Scientist: A loop tyrosine, beside two glutamates and a hydrophobic patch, marks this site on the co-chaperone DjlA N-terminal domain-containing protein from Clostridium.

The target sequence is: MFLKEFNTNEKRAFANLIYMLADVDKVIARNEKKIIKEYLNELEIKEENFSKMTYAEVVYNFKQSSDRIKKIAYFELLGLALVDGNYEEQEIDYLDKVANDLGITRAKKIAFANFFYNFKNIHKVSVIKTEGKEINLEAEAEKLF

The starting 63-residue minibinder is: NKLYDLAIYYYKKYKKLFDKVTENLKKGISIKDAIKDVNFSKKEKKEFYNAYFLFKLFFLEPD

Computed backbone of the complex, before any changes:
Amino acid sequence: MFLKEFNTNEKRAFANLIYMLADVDKVIARNEKKIIKEYLNELEIKEENFSKMTYAEVVYNFKQSSDRIKKIAYFELLGLALVDGNYEEQEIDYLDKVANDLGITRAKKIAFANFFYNFKNIHKVSVIKTEGKEINLEAEAEKLF
Amino acid sequence: NKLYDLAIYYYKKYKKLFDKVTENLKKGISIKDAIKDVNFSKKEKKEFYNAYFLFKLFFLEPD
Repeated sequence: MFLKEFNTNEKRAFANLIYMLADVDKVIARNEKKIIKEYLNELEIKEENFSKMTYAEVVYNFKQSSDRIKKIAYFELLGLALVDGNYEEQEIDYLDKVANDLGITRAKKIAFANFFYNFKNIHKVSVIKTEGKEINLEAEAEKLF
Repeated sequence: NKLYDLAIYYYKKYKKLFDKVTENLKKGISIKDAIKDVNFSKKEKKEFYNAYFLFKLFFLEPD
């Protein structure tokens, strides 16, 4: 995970993107609660201390960030949405809106999606964000930013 | 590119449905409404939305 590169405000803003993704479709919430908790732990945010922001406030915050941080935000959000493939129209439209508002090019959206597709096809490898085999996958992901 | 090949595969598999969806989206009709009469299994519905994600990414202009 590249979430450690976020400053305090970026961590808060990204946590809002996670909850907005989870709110878009009730089907996502069942299987993603554990994974969302892992993301919040990496952001150093406890659910009870969550500070709500509007979508406009989140976008304003990230627009002041580097292109690298914007790419990381979209990359990590996309990875969360693709983890079990239980997404529908609203999640797809939400992801596209976030990408466009953060200035993520179509070519970069394709590169990120291709990375996650290839990761899902590697049955021997643990989740990129969790164990010692992840170093090679993180090195590959680093090339995308 | 494996992702592009997958996008082509899904487009061919769901071509009639994607043509219908594309026309309905141009009219401001949501994807949910465009596919409401399609009798999907849960597996087929999941596959369709994965296919739509890839189709939008490679072939469909964003709104």

Colleague: The structures and binding effects here are all computed, not measured. The binder's third helix lies across that tyrosine, target Tyr87, while its second meets target Glu89 and its first meets target Tyr117. Mutations go into the template, meaning the best binder so far.

Scientist: Take Phe53→Tyr/Phe58→Ile/Phe59→Tyr, in the third helix. Phe53 nestles among target Leu78, Tyr87, Ile92 and Ala113, Phe58 meets target Arg106 and Ile110, and Phe59 has no steady partner. Which is predicted to bind more strongly, this design or the template?

Colleague: The template, by prediction. The design has no dependable placement, so I can't apportion blame.

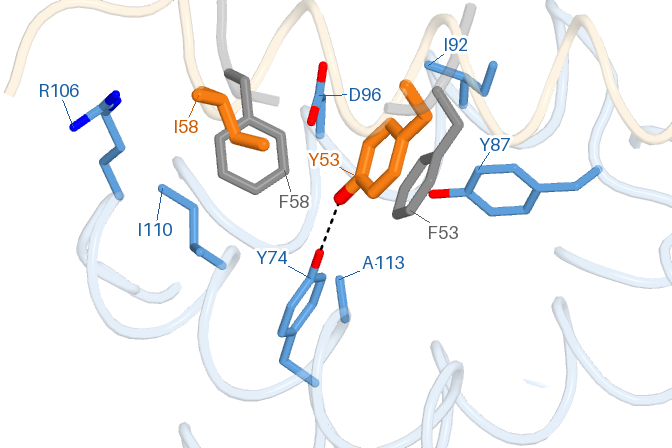
Phe53→Tyr/Phe58→Ile near target Tyr87, Ile92 and Ile110, with old side chains gray, new ones orange and target residues blue. In every panel, a dashed line is a polar contact in that particular model; the text counts only contacts that most of the models share.

Scientist: Does Leu6→Phe/Tyr49→Gln/Phe53→Tyr/Leu57→Arg weaken or strengthen binding? Besides Phe53's contacts, Leu6 touches target Tyr117, Tyr49 target Glu88 and Glu89, and Leu57 target Arg106, Lys109 and Ile110.

Colleague: It weakens predicted binding. The geometry is uncertain, though arginine may be unwelcome beside those positive target residues.

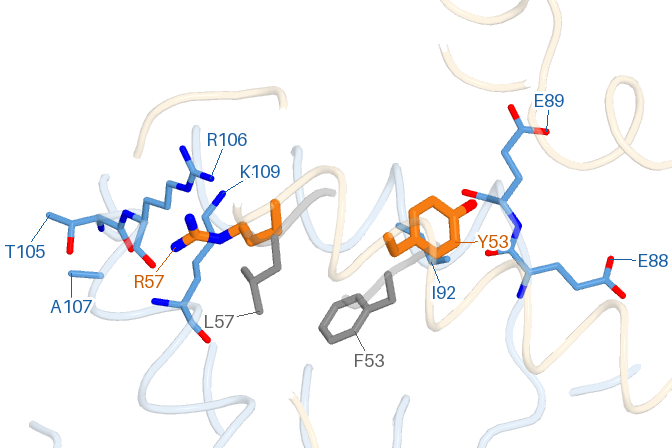
Phe53→Tyr/Leu57→Arg, overlaid on the template's pose, near target Ile92, Arg106 and Lys109.

Scientist: Does Phe58→Tyr reduce binding? The original ring rests on target Ile110, and its backbone hydrogen-bonds to target Arg106.

Colleague: No, predicted binding holds, and the template stays. The hydroxyl may be tolerated, but the pose is too doubtful to show how.

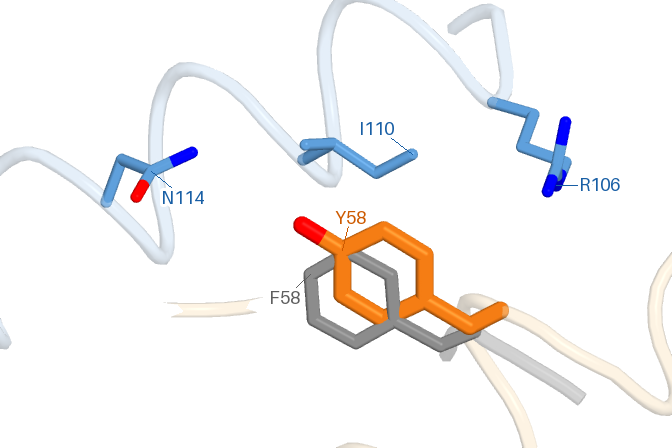
Phe58→Tyr beside target Arg106, Ile110 and Asn114.

Scientist: How does Lys32→Arg/Phe53→Tyr/Phe59→Ile rank against the template? Lys32's backbone bonds to target Glu89, Phe53 occupies the hydrophobic patch, and Phe59 lacks a lasting contact.

Colleague: The template is predicted to bind more strongly. No trustworthy pose emerges. Tyr53 recurs in weaker designs, suggesting its hydroxyl is costly to bury, though it never comes alone.

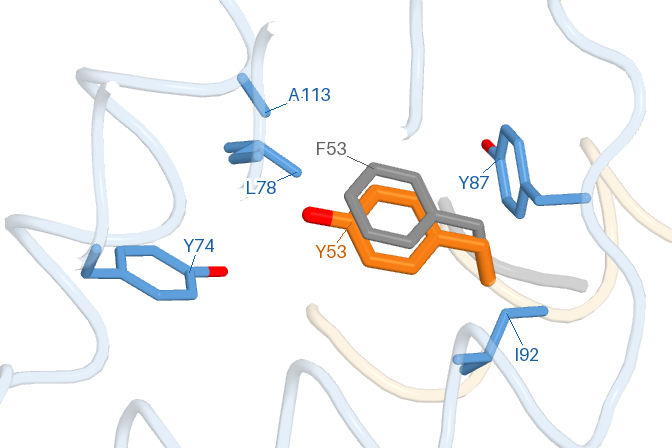
Phe53→Tyr among target Leu78, Tyr87, Ile92 and Ala113.

Scientist: Does Asn1→Gly/Lys45→Leu/Leu57→Gly weaken or strengthen binding? Asn1 grazes target Asn114, Lys45 forms a salt bridge with target Glu88, and Leu57 leans on target Lys109 and Ile110.

Colleague: It is expected to weaken it. The new contacts are unresolved, but losing a charge pair or putting flexible glycine into a helix could each hurt.

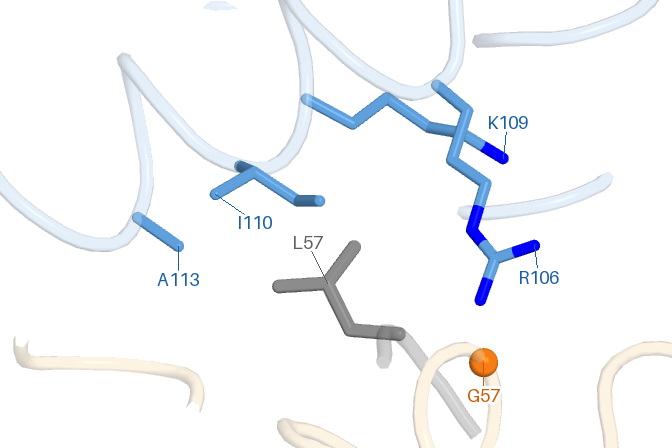
Leu57→Gly, overlaid on the template's pose, near target Lys109 and Ile110.

Scientist: Does Asn1→Asp/Ser30→Arg/Phe53→Asn reduce binding? Asn1 and Ser30, both in loops, brush target Asn114 and Glu89 respectively, while Phe53 sits in the patch.

Colleague: Yes, it reduces predicted binding. The placement is unreliable, but small, polar asparagine seems a poor substitute for a ring among hydrophobic neighbours.

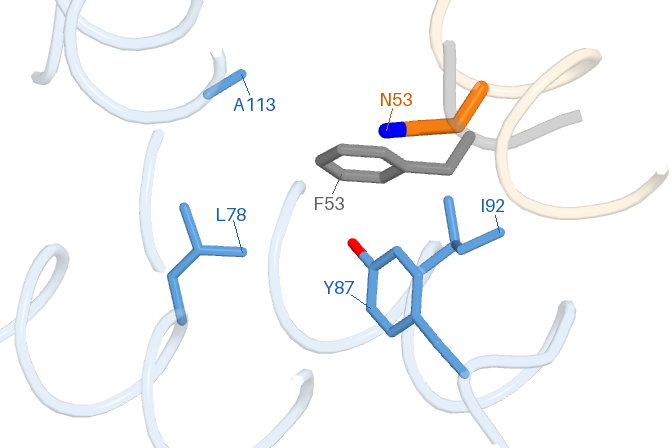
Phe53→Asn among target Leu78, Tyr87, Ile92 and Ala113.

Scientist: Rank Leu57→Tyr against the template, whose leucine lies against target Lys109 and Ile110.

Colleague: The template has the stronger computed binding. The design finds no convincing pose; perhaps tyrosine is too bulky and rigid for leucine's place.

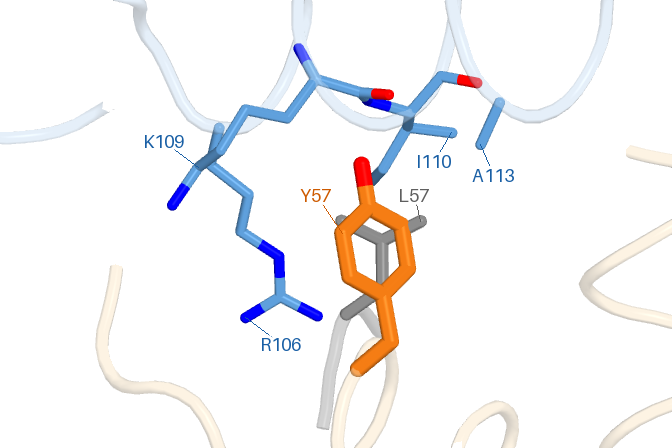
Leu57→Tyr beside target Arg106, Lys109 and Ile110.

Scientist: Does Lys32→Ser weaken or strengthen binding? This second-helix lysine holds target Glu89 through its backbone.

Colleague: Neither; predicted binding is steady, and the template stays. Serine keeps the backbone bond and adds another hydrogen bond to target Glu89. That may merely replace a bond to water.

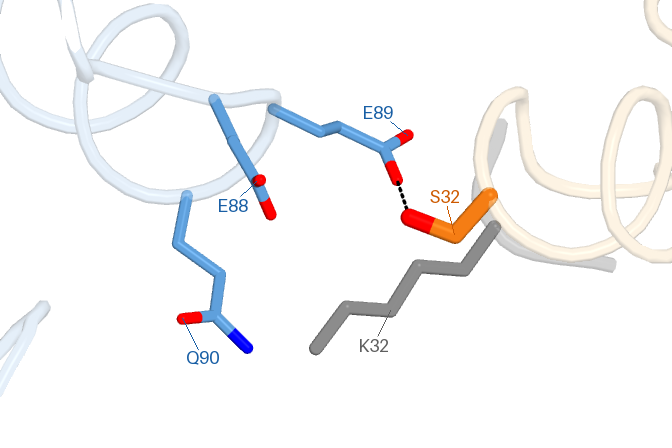
Lys32→Ser beside target Glu88, Glu89 and Gln90.

Scientist: Does Leu3→Glu/Phe53→Trp/Leu57→Glu reduce binding? Leu3, in the first helix, touches target Ala113, Asn114 and Tyr117, while the other two cover the patch from target Leu78 to Ile110.

Colleague: Yes, computed binding falls. With no reliable structure, I can only suspect that charges suit these nonpolar contacts poorly, or that tryptophan crowds them.

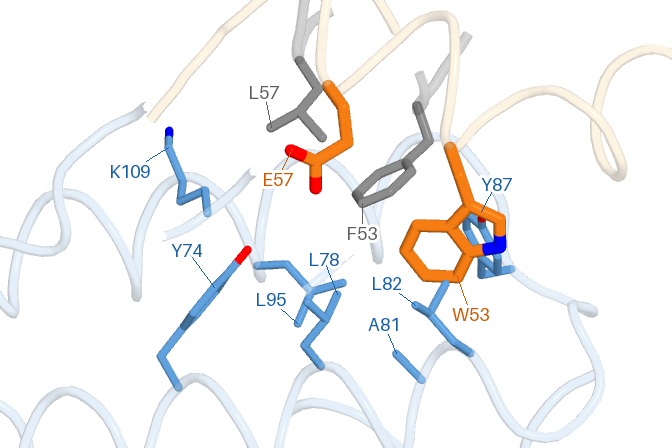
Phe53→Trp/Leu57→Glu, overlaid on the template's pose, near target Leu78, Tyr87 and Lys109.

Scientist: Which is expected to bind more strongly, Ile31→Ala or the template? Ile31, in the second helix, rests against target Glu89 and hydrogen-bonds to it through the backbone.

Colleague: The design appears far stronger in the predictions and becomes the template. Alanine keeps both contacts, and binder Tyr52 now reaches target Glu89 too. A smaller side chain may let the helices settle around that glutamate, though the contacts hardly explain so large a gain.

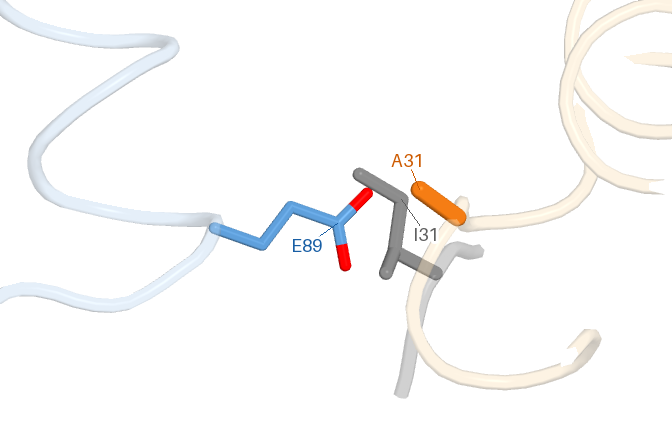
Ile31→Ala beside target Glu89.

Scientist: Does Leu3→Met/Leu57→Asp/Phe59→Trp weaken or strengthen binding? Leu3 meets target Ala113, Asn114 and Tyr117, Leu57 covers target Lys109 and Ile110, and Phe59 now skims target Arg106.

Colleague: It greatly weakens predicted binding, leaving the pose undetermined. Short, charged aspartate in leucine's place is a plausible cause, but it isn't isolated.

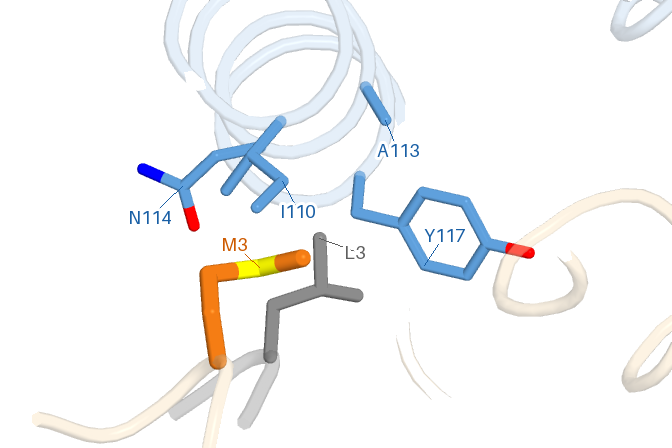
Leu3→Met, overlaid on the template's pose, near target Ala113, Asn114 and Tyr117.

Scientist: Does Glu61→Arg reduce binding? In this template, that tail glutamate forms salt bridges with target Arg106 and Lys109.

Colleague: Yes, modelled binding drops. Both bridges vanish, and arginine only grazes target Arg106. This positive corner of the target probably prefers an acidic partner.

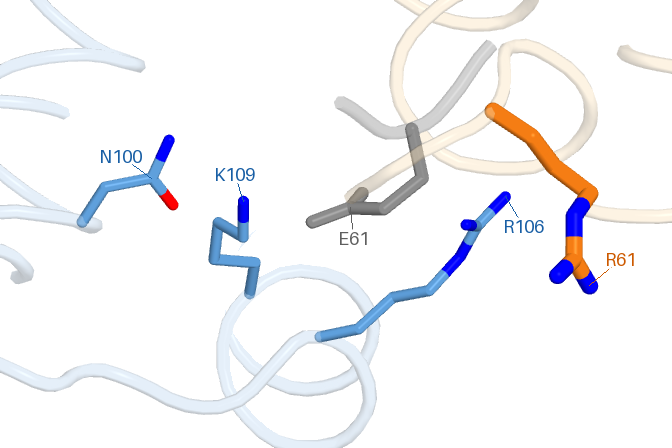
Glu61→Arg near target Asn100, Arg106 and Lys109.

Scientist: Rank Lys32→Ala/Asn50→Gln/Lys56→Arg against the template. Lys32's backbone bonds to target Glu89, Asn50 hydrogen-bonds to target Tyr87, and Lys56 pairs with target Asp93 and Asp96.

Colleague: The design is predicted to be stronger and becomes the template. Ala32 keeps the backbone bond, Gln50 only brushes target Tyr87, and binder Tyr52 leaves target Glu89. Arg56 retains the salt bridges and also lies against target Ile92. That packing may help, but no single mutation can take the credit.

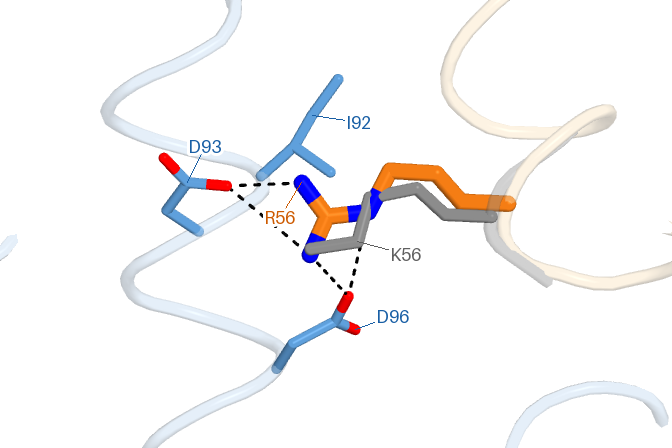
Lys56→Arg beside target Ile92, Asp93 and Asp96.

Scientist: Does Leu57→Asp/Phe58→Leu/Leu60→Asp weaken or strengthen binding? Leu57 and Phe58 cover target Ile110 and make backbone bonds to target Arg106, which Leu60 just reaches.

Colleague: It sharply weakens computed binding, with no credible placement. Nearby positive charges apparently can't compensate for reduced hydrophobic cover over target Ile110.

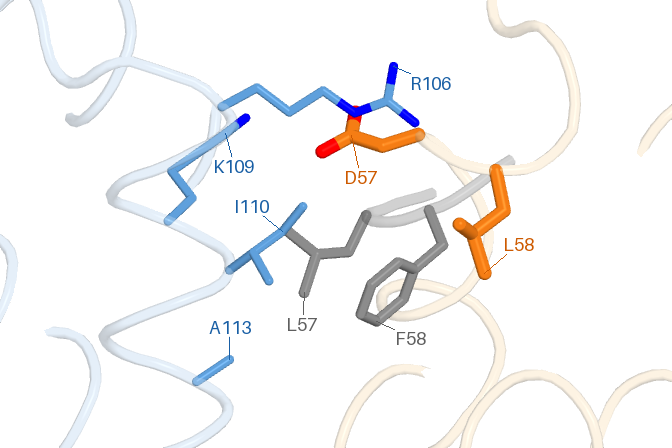
Leu57→Asp/Phe58→Leu, overlaid on the template's pose, near target Arg106, Lys109 and Ile110.

Scientist: Does Ala32→Gly/Tyr49→Trp/Leu57→Phe reduce binding? Ala32 bonds to target Glu89, Tyr49 lies over target Glu88 and Glu89, and Leu57 over target Lys109 and Ile110.

Colleague: Yes, by a large predicted margin. Those contacts survive, and Phe57 adds target Ala113, but binder Phe53 loses that same alanine and binder Ala31 stops resting against target Glu89. The larger rings may push their neighbours out of position.

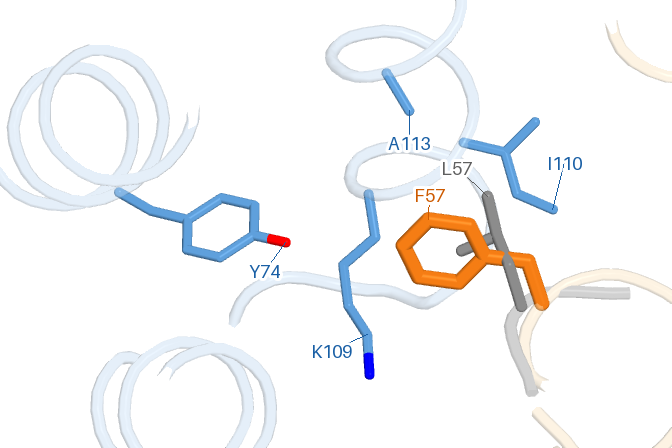
Leu57→Phe near target Lys109, Ile110 and Ala113.

Scientist: How does Tyr49→Leu alone compare with the template, where the ring spans target Glu88 and Glu89?

Colleague: The template is predicted to bind far more strongly. Leucine keeps those partners and adds target Tyr87 and Ile92, yet binder Ala31 and Ala32 lose their hold on target Glu89, backbone bonds included. Tyrosine may support the arrangement that lets the second helix engage, so extra local contacts can mislead.

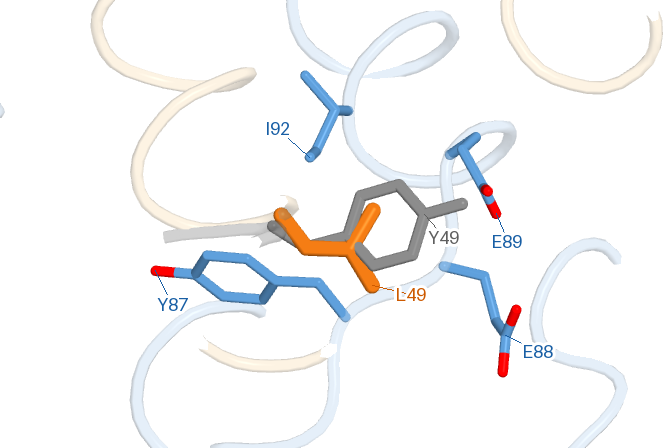
Tyr49→Leu among target Tyr87, Glu88, Glu89 and Ile92.

Scientist: Does Leu3→Phe/Asn24→Gly/Lys46→Asn/Arg56→Lys weaken or strengthen binding? Leu3 touches target Ala113, Asn114 and Tyr117, and Asn24 has no regular partner. Lys46 bonds to target Asp84's backbone and touches target Gly85, while Arg56 meets target Ile92, Asp93 and Asp96.

Colleague: It strengthens predicted binding, making this the template. Phe3 keeps leucine's partners, Gly24 stays unengaged, and Asn46 hydrogen-bonds to the backbone of target Gly85 and Tyr87. Lys56 keeps the salt bridges and gains a backbone bond to target Arg106 as binder Phe58 loses its own. Binder Tyr49 reaches target Tyr87, and binder Tyr52 touches target Glu89 and bonds to target Asp93. A closer fit along the loop may contribute, though the mutations aren't separable.

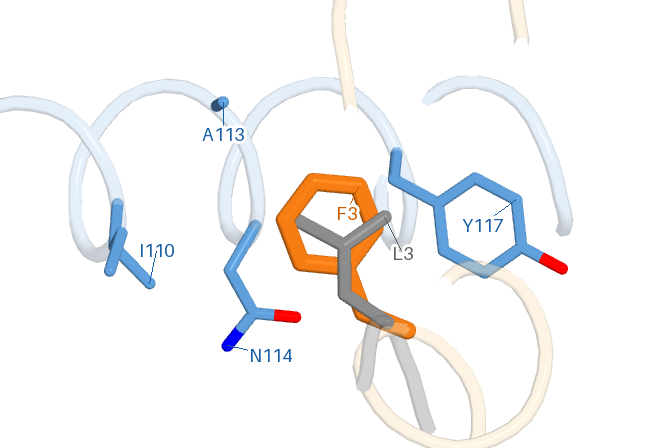
Leu3→Phe beside target Ala113, Asn114 and Tyr117.

Scientist: Does Phe53→Asn by itself reduce binding? The ring still contacts target Leu78, Tyr87, Ile92 and Ala113.

Colleague: Yes, predicted binding falls steeply, and no clear pose remains. Asparagine probably leaves the hydrophobic centre unfilled.

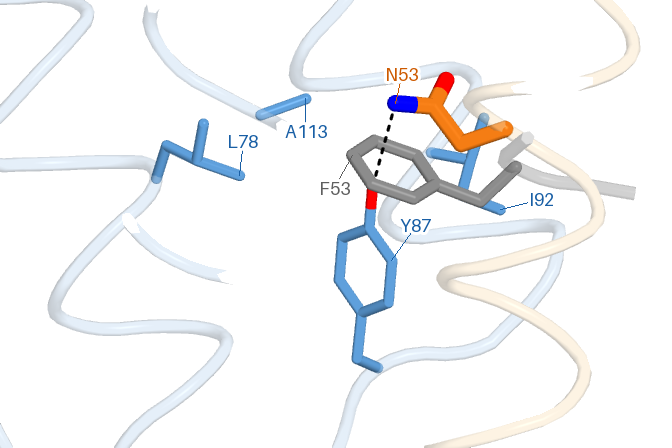
Phe53→Asn near target Leu78, Tyr87, Ile92 and Ala113.

Scientist: Rank Phe3→Tyr/Asn46→Arg/Leu57→Phe against the template. Phe3 meets target Ala113, Asn114 and Tyr117, Asn46 the target's loop backbone, and Leu57 target Lys109 and Ile110.

Colleague: The template is expected to bind far more strongly. The design's contacts can't be trusted, but the result fits the other losses with a ring at binder position 57.

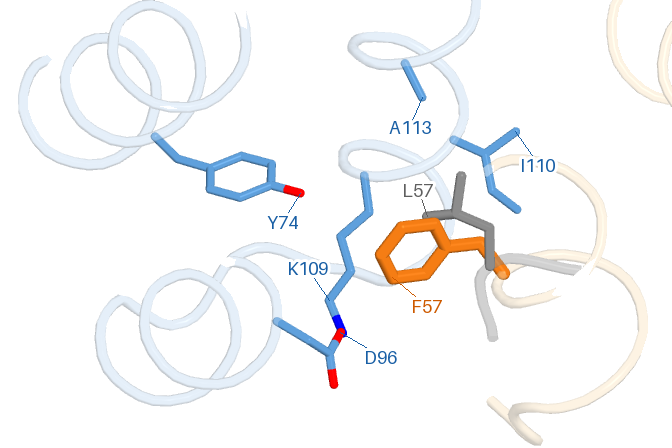
Leu57→Phe near target Tyr74, Lys109, Ile110 and Ala113.

Scientist: Which design is best overall?

Colleague: The one carrying Leu3→Phe/Asn24→Gly/Ile31→Ala/Lys32→Ala/Lys46→Asn/Asn50→Gln, with position 56 back at lysine. It is predicted to bind far better than the start, with a confidently modelled interface.

Its sequence is: NKFYDLAIYYYKKYKKLFDKVTEGLKKGISAADAIKDVNFSKKEKNEFYQAYFLFKLFFLEPD

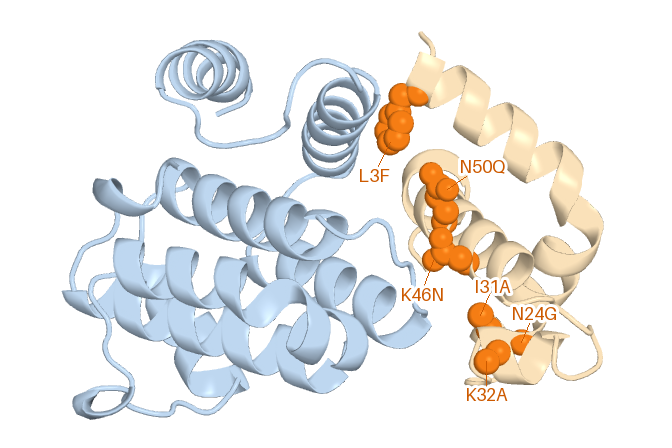
The final complex, with the target pale blue, the binder pale orange and side chains that differ from the start as orange spheres.

Scientist: What does this target want from a binder?

Colleague: The predictions favor a hydrophobic centre of the right size: binder Phe53 against target Leu78, Tyr87, Ile92 and Ala113, with binder Leu57 and Phe58 over target Ile110. At target Glu89, they favor binder Tyr49, a small alanine at 31, and backbone bonds from 31 and 32.

Around that centre, they favor a positive side chain at binder position 56 for target Asp93 and Asp96, and an acidic one at 61 near target Arg106 and Lys109. A hydrophobic residue at binder position 3 and asparagine at 46 also fit, though neither is tested alone. They argue against polar replacements at 53, rings or charges at 57, leucine at 49, and reversing the charge at 61.